Mutating a minibinder against a Flavobacteriales transglycosylase SLT domain-containing protein

Target sequence: MANIKYKLLTFSGLLICGTLYNSTPVEDFCLEGPIERVFIEKEKEEFEKTDLLLEAMIQVESRGKEGSVGDKHLGRPSIGVLQIRPIMVKEVNRILKKRNIKKKYKLDDRYSREKSIEMFYIWKDYYHSEDSEEVIARCWNGGPKGWKRKATEHYWSKVKTELNKLVGRSA

Starting binder, 63 residues: SPRDNIFLLRLILRIMDEIDMPPEERTAAVRFAESKPGADSPYERAFRRVVRAARRVARARAQ

This is the structural model for those sequences.
């Protein structure tokens, strides 16, 4: 197996110069080969696992209520299914800018379940892509050092209880 | 569906990292994920580039 990085660079050049011009059918879109299937199946498995964690966290944060508002009297309310603070919206937008992606979330997007989950994944995949469910949940609740803060142990205990209900339902 | 839309966006972002997508192409790939698969658009072409790149990387690793 010769130079993988060289092949990637060559392919990127070909993609820019030619393949878009001649693309008509969308079957390439489906990723149907055995090797592509292994990659997609791995990503799908990780997505499904994290989706269960998310449902548990949403239950703990808001009981699934998109209109949920917390900490109103502090002037920086937590909003929506995941109780997102304004600083988290800012951080997600900073991540997208660092990645050269012209996409920005608005503060009111926190009312949307779908957009809240998008923001969670952008944050989680940037900071915690290889981390355990406990670390992810505790850092969501308690910030960058949340994994070692005593205050987040109770939060994780509640999330773990909800997560076990979801997994037990599948069993 | 909303879940499928989220999965597609996440998949694009992960493939983008796997192939070290040139910065100038990244926004178009994300816009394709937002516009849904099957739409004939410039963003669909960006996504097809991502898919083909991922396929070729996987094939190169298998050889």
């Amino acid at each position: 197996m010769a130079n993988i990085k060289y092949k990637l660079l060559t392919f990127s050049g070909l993609l820019i110069c030619g393949t878009l011009y001649n693309s008509t059918p969308v079957e390439d879109f489906c990723l149907e080969g055995p090797i592509e299937r292994v990659f997609i199946e791995k990503e799908k498995e990780e997505f499904e696992k994290t989706d269960l964690l998310l449902e548990a966290m949403i239950q703990v944060e808001s009981r699934g209520k998109e209109g949920s508002v917390g900490d109103k009297h502090l002037g920086r309310p937590s909003i929506g299914v995941l109780q997102i603070r304004p600083i988290m919206v800012k951080e997600v937008n900073r991540i997208l800018k660092k990645r050269n992606i012209k996409k920005k979330y608005k503060l009111d997007d926190r009312y949307s379940r779908e957009k809240s989950i998008e923001m969670f994944y952008i944050w989680k995949d940037y900071y915690h892509s290889e981390d355990s469910e406990e670390v992810i949940a505790r850092c969501w609740n308690g910030g960058p050092k949340g994994w070692k803060r005593k205050a987040t142990e109770h939060y994780w205990s509640k999330v773990k209880t909800e997560l076990n209900k979801l997994v037990g339902r599948s069993a | 569906s909303p879940r499928d839309n989220i999965f597609l966006l996440r998949l694009i972002l992960r493939i983008m990292d796997e192939i070290d997508m040139p910065p100038e192409e990244r926004t178009a790939a994300v816009r394709f994920a937002e516009s849904k698969p099957g739409a004939d658009s410039p963003y669909e072409r960006a996504f097809r580039r991502v898919v083909r790149a991922a396929r070729r990387v996987a094939r190169a690793r298998a050889q």

The binder has three helices. Helix 1 initially lies against target Phe39, Phe47, Ile117 and Tyr121, with salt bridges to Glu43, Asp51, Arg99 and Asp125. Helix 2 follows target Arg99 to Lys103, and helix 3 reaches target Glu36. All structures and binding outcomes here come from computation, not experiment.

1. Q: What do P37F in a loop and R48Y in helix 3 do?
A: Computed binding goes down, so the starting design stays. Neither position holds a steady target contact before or after. The binder shifts and helix 1 loses its packing against target Phe47, though the contacts do not reveal why.

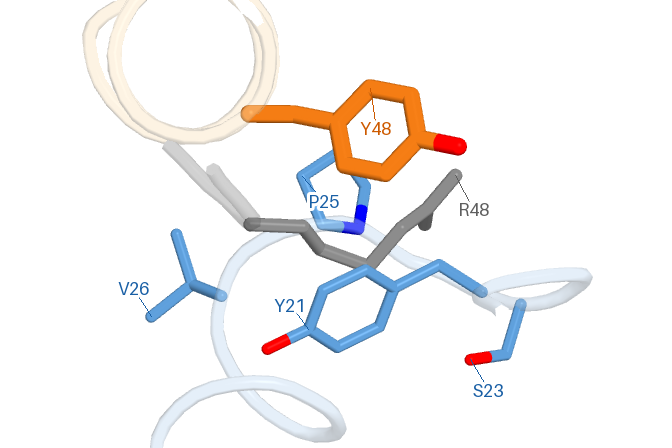
R48Y, old side chain gray and new orange, with target Tyr21, Ser23, Pro25 and Val26 in blue. The close-ups each come from a single predicted structure, whose polar contacts are dashed; the text counts only contacts that most of the models share.

2. Q: How about L13M in helix 1 and A33L in helix 2?
A: This variant outperforms the start in silico, and both mutations are kept. In a shifted pose, Met13 retains leucine's contacts with target Arg99 and adds Leu96, Ile101 and Ile122. Leu33 reaches target Pro25, which alanine did not. Either gain in hydrophobic packing could be responsible.

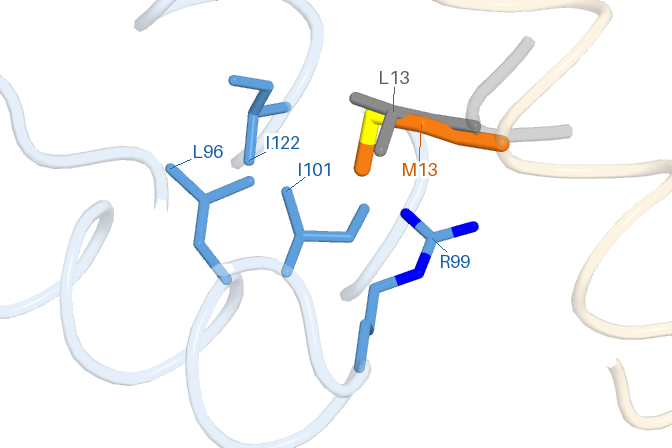
L13M with target Leu96, Arg99, Ile101 and Ile122, the old binder overlaid on the new pose.

3. Q: What follows from D4Q in helix 1 and L33F in helix 2?
A: Computed binding falls far below the best design so far. The binder moves, position 4 loses its salt bridge to target Lys44, and Phe33 leaves target Pro25, only grazing Lys7. Lost charge and added bulk may both contribute.

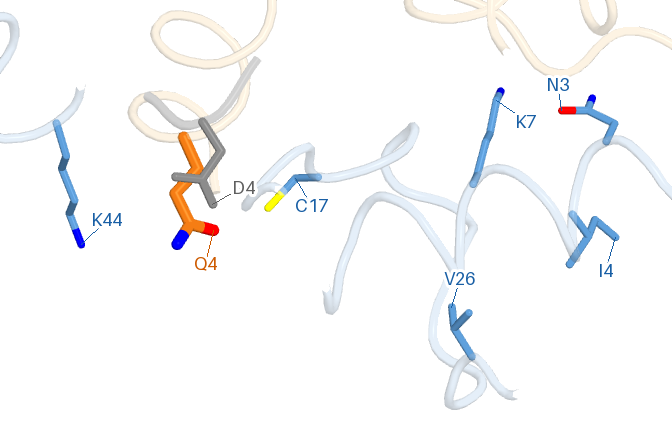
D4Q with target residues including Lys7, Val26 and Lys44.

4. Q: And R10I in helix 1 with R55K in helix 3?
A: The variant is a better predicted binder and becomes the best design so far. Arg10 formed a salt bridge with target Asp125 but sat near Lys124. In the new pose, Ile10 rests against target Tyr121, Ile122 and Asp125, plausibly relieving repulsion. Lys55 still touches target Glu36, adding Leu31 and a hydrogen bond to the Glu27 backbone.

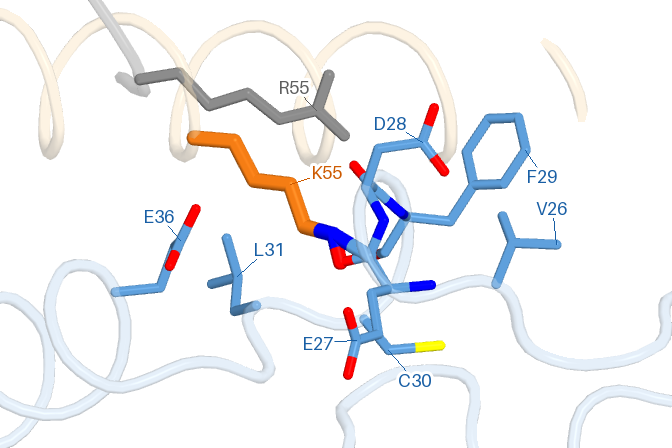
R55K with target residues including Glu27, Leu31 and Glu36.

5. Q: What happens with N5S in helix 1 and A54E in helix 3?
A: The pair underperforms in silico and is dropped. Ser5 gains a hydrogen bond to target Tyr21, but the binder shifts and its Lys55 loses packing against target Leu31 and Glu36. Glu54 touches Leu31 as alanine did, and its charge may suit that hydrophobic neighbour poorly.

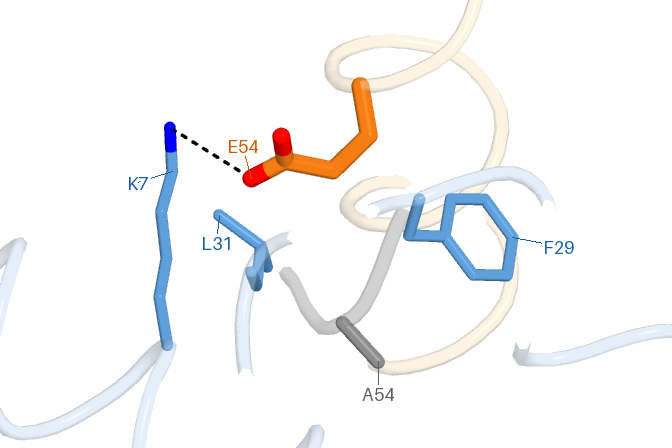
A54E with target Lys7, Phe29 and Leu31, the old binder overlaid on the new pose.

6. Q: How do N5R in helix 1 and F32Y in helix 2 fare?
A: Computed binding goes up, and both carry forward. Asn5 hardly reached the target, whereas Arg5 lies against target Val26 and forms salt bridges with Glu114 and Glu118. Phe32 had no steady partner; Tyr32 meets target Pro25 and hydrogen-bonds to Asp28, presumably through its added hydroxyl.

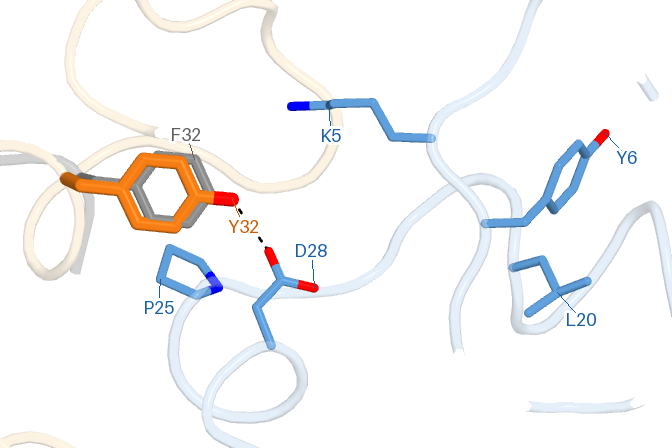
F32Y with target residues including Pro25 and Asp28.

7. Q: What about D4Q and L11N, both in helix 1?
A: This is a poorer predicted binder than the best design so far. The pose changes and the salt bridge to target Lys44 disappears again. Leu11 covered target Phe29, Phe39 and Glu43, while polar Asn11 keeps only Phe39, probably a poor match for this aromatic patch.

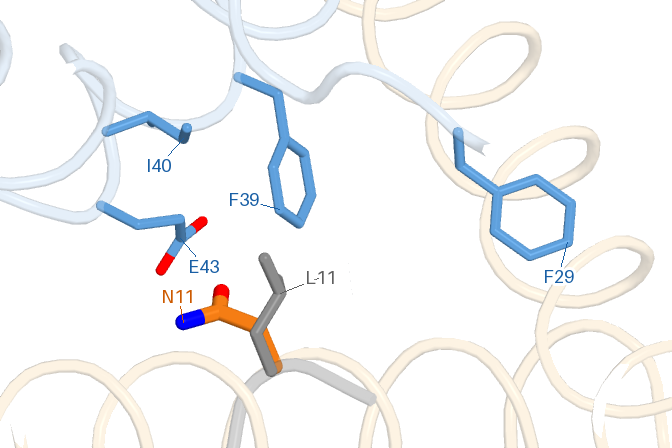
L11N with target Phe29, Phe39, Ile40 and Glu43.

8. Q: What comes of P37S in the loop and E44D in helix 3?
A: Computed binding is about the same, and neither is kept. Ser37 gives up proline's contact with target Thr24, and the shorter Asp44 loses the salt bridge to target Lys5. Both contacts appear dispensable.

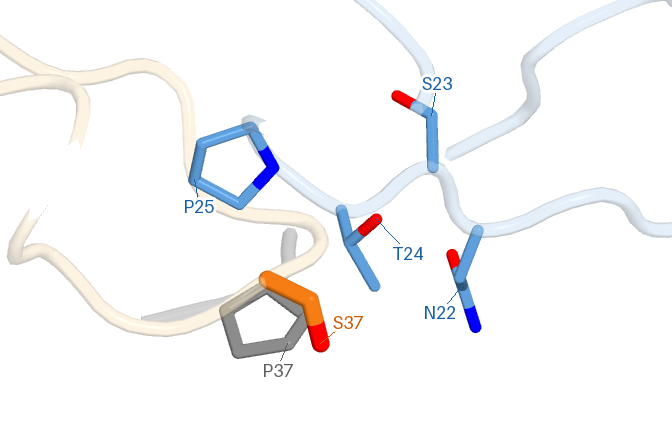
P37S with target Asn22, Ser23, Thr24 and Pro25.

9. Q: How does R5Q in helix 1 combine with L33K in helix 2?
A: The variant underperforms the best design so far in silico. Gln5 trades target Val26, Glu114 and Glu118 for Pro25. Lys33 still touches Pro25 but brings a charge to a nonpolar contact. Either mutation could account for the decline.

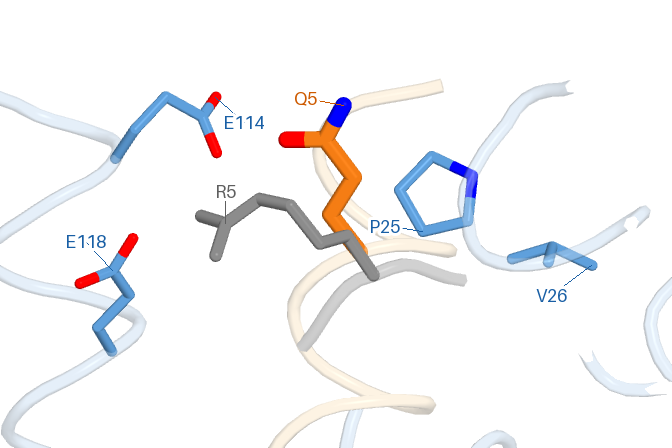
R5Q with target Pro25, Val26, Glu114 and Glu118.

10. Q: What do V57I and R59I in helix 3 change?
A: Predicted binding holds level, so neither is adopted. Ile57 meets target Phe39 just as valine did. Ile59 gives up arginine's salt bridge to target Glu36 at no evident net cost.

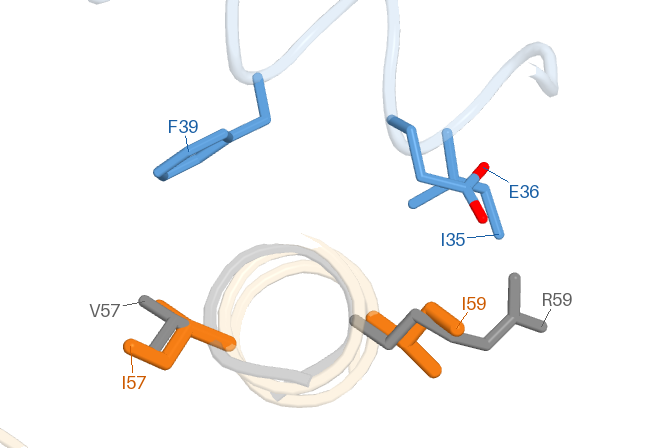
R59I and V57I with target Ile35, Glu36 and Phe39.

11. Q: And L8I in helix 1 with S35D in the loop?
A: The variant roughly ties in silico and is set aside. Ile8 keeps target Phe29 but loses Val26, suggesting some latitude in hydrophobic shape. Ser35 only brushed target Pro25, and Asp35 finds no steady partner.

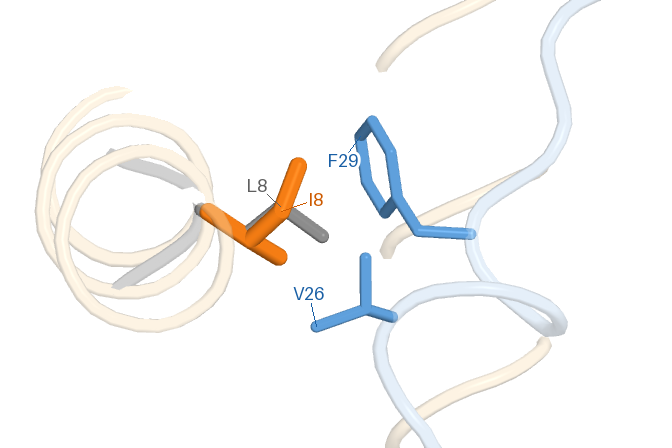
L8I with target Val26 and Phe29.

12. Q: Where do R14K in helix 1 and R59Q in helix 3 lead?
A: Computed binding hardly moves, and the best design so far stands. Lys14 keeps the salt bridge to target Glu43 and loses the one to Asp125, while still touching it. Gln59 replaces the salt bridge to target Glu36 with a hydrogen bond.

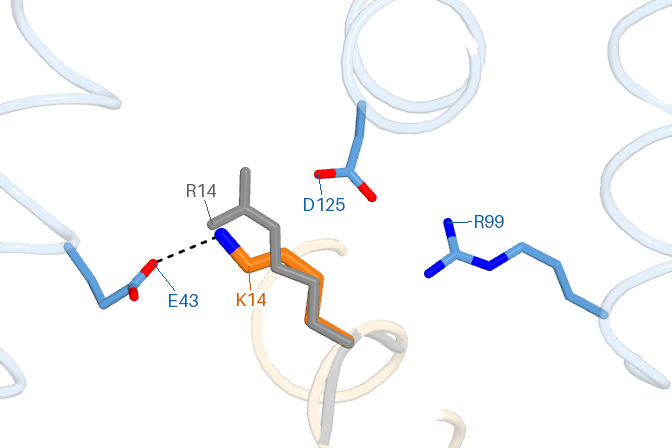
R14K with target Glu43, Arg99 and Asp125.

13. Q: What about R3K in helix 1 with R59E in helix 3?
A: It is a comparable predicted binder and is not retained. Lys3 still pairs with target Asp51, losing Phe47, Glu55 and Ile117 but also escaping the like charge of Arg113. Glu59 seems tolerated even beside negative target Glu36.

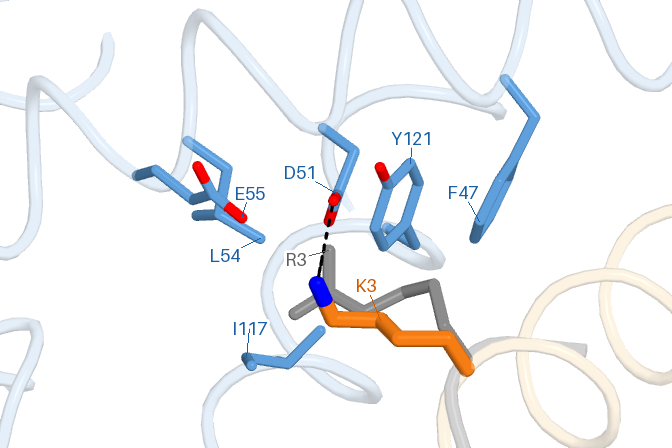
R3K with target residues including Phe47, Asp51, Glu55 and Ile117.

14. Q: How do P2E and R5E in helix 1 fare?
A: Computed binding is essentially unchanged, and neither carries forward. Glu2 touches target Glu114 as proline did, while Glu5 loses arginine's packing and salt bridges. Both now place negative charge near Glu114, so the contacts do not explain the tie.

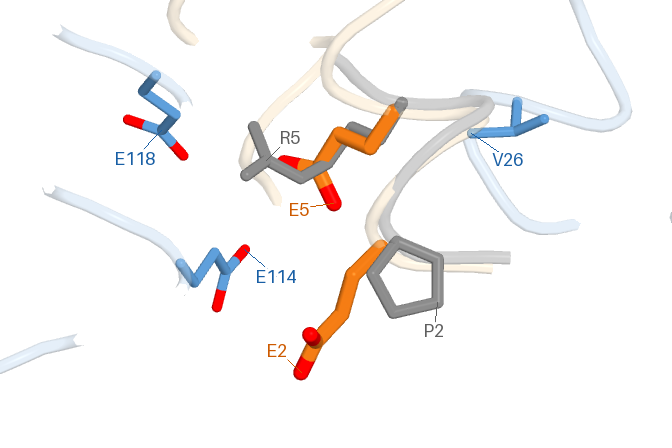
R5E and P2E with target Val26, Glu114 and Glu118.

15. Q: What happens with R26K in helix 2 and F47S in helix 3?
A: This is a far poorer predicted binder and is discarded. Lys26 preserves arginine's contacts with target Arg99, Asn100 and Ile101. Small, polar Ser47 loses the ring's packing against target Asp28 and Phe29, the pose shifts, and binder Arg5 loses its partners. F47S looks the likelier cause, although it is not tested alone.

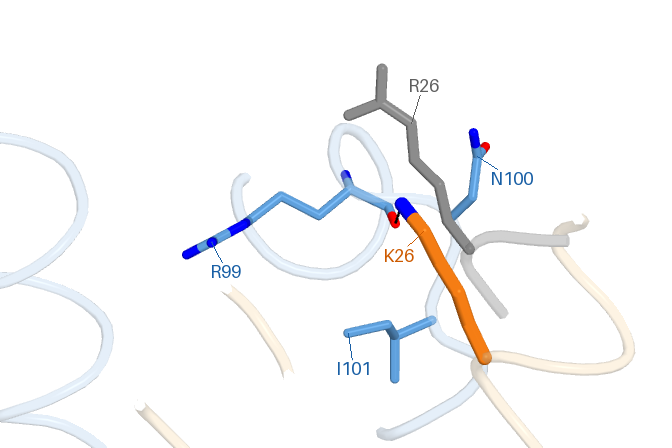
R26K with target Arg99, Asn100 and Ile101.

16. Q: What follows from M16L in helix 1 and R26Y in helix 2?
A: The variant heavily underperforms in silico, and neither mutation stays. Met16 and Arg26 both lay against target Ile101, with Arg26 also touching Asn100 and hydrogen-bonding to the Arg99 backbone. The variant cannot be placed reliably, so disruption there is only a guess.

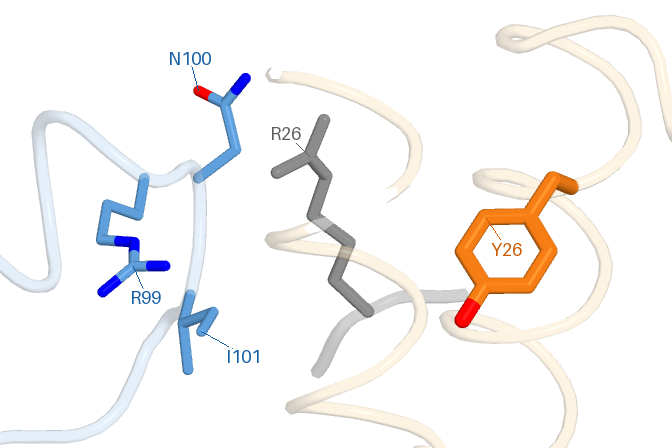
R26Y with target Arg99, Asn100 and Ile101, the variant overlaid on the earlier design's pose.

17. Q: And R3G in helix 1 with E34Y in helix 2?
A: Predicted binding is about level, leaving the best design so far in place. Gly3 sheds arginine's packing and its salt bridges to target Asp51 and Glu55. Tyr34 lies against target Lys103 instead of pairing charges with it, and replaces repulsion from Glu118 with a hydrogen bond. Gains and losses may cancel.

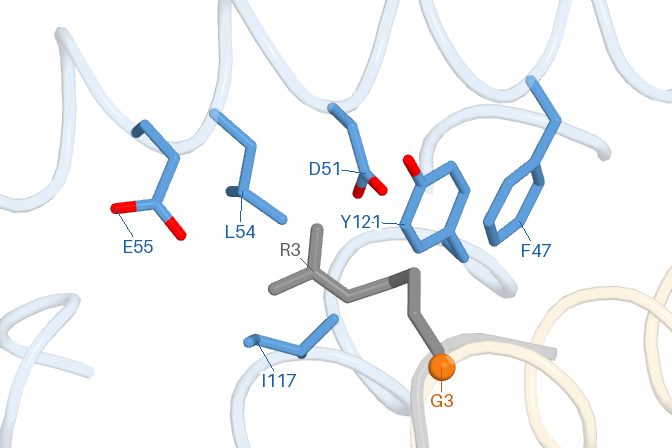
R3G with target residues including Phe47, Asp51 and Glu55.

18. Q: What do R5E in helix 1 and D40E in the loop do?
A: Computed binding goes down sharply, and both are dropped. Glu5 loses all of arginine's partners, the binder shifts, and its Leu8 and Leu11 leave target Phe29. R5E is tolerated in variant 14 and position 40 has no steady contact either way, so the size of the fall is unexplained.

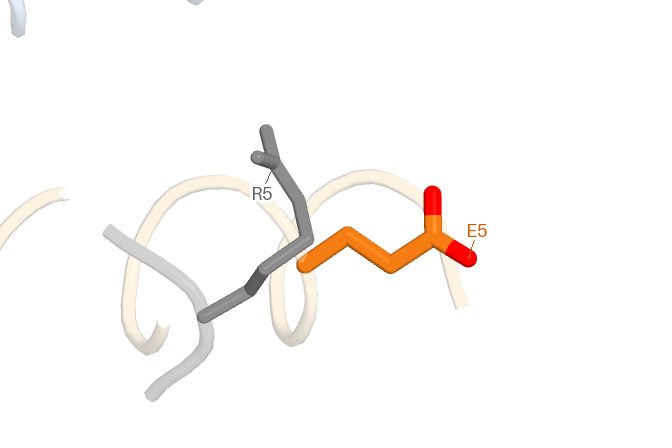
R5E, the old binder overlaid on the new pose, with no target residue near enough to draw.

The best design overall is variant 6, a far better predicted binder than the start, with a confidently modelled interface. It carries N5R, R10I, L13M, F32Y, A33L and R55K.

Final sequence: SPRDRIFLLILIMRIMDEIDMPPEERTAAVRYLESKPGADSPYERAFRRVVRAAKRVARARAQ

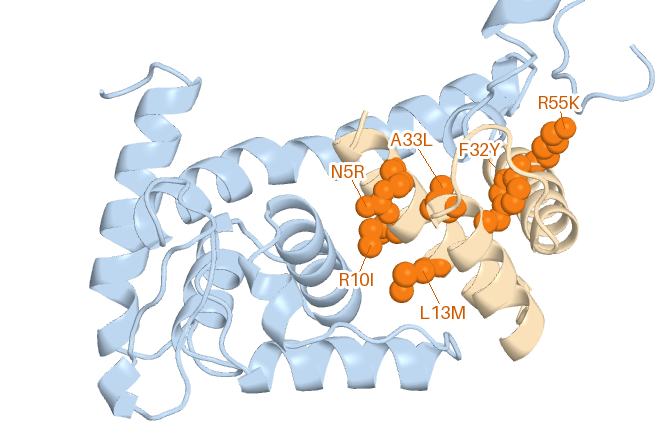
The final complex, target pale blue and binder pale orange, with mutated side chains as orange spheres.

The predictions favor a broad hydrophobic interface, though paired mutations leave individual contributions uncertain. Binder Ile6, Phe7 and Ile10 cover the surface around target Phe47 and Tyr121. Leucine or isoleucine at binder position 8, leucine at 11 and phenylalanine at 47 gather around target Phe29. Binder Met13, Met16 and Arg26 hold the stretch around target Ile101, while binder Tyr32 and Leu33 meet target Pro25, and binder Lys55 reaches target Leu31.

Around this core, the predictions lean toward aspartate at binder position 4 for target Lys44 and accept either arginine or lysine at 14 for target Glu43. Binder Arg5 complements target Glu114 and Glu118 but is not always needed, and positions 3 and 59 appear permissive. The changes to avoid, each seen in a poorer predicted binder, are polar residues at 11 or 47, phenylalanine or lysine at 33, glutamate at 54, glutamine at 4, and the pairs M16L with R26Y, R5E with D40E, and P37F with R48Y.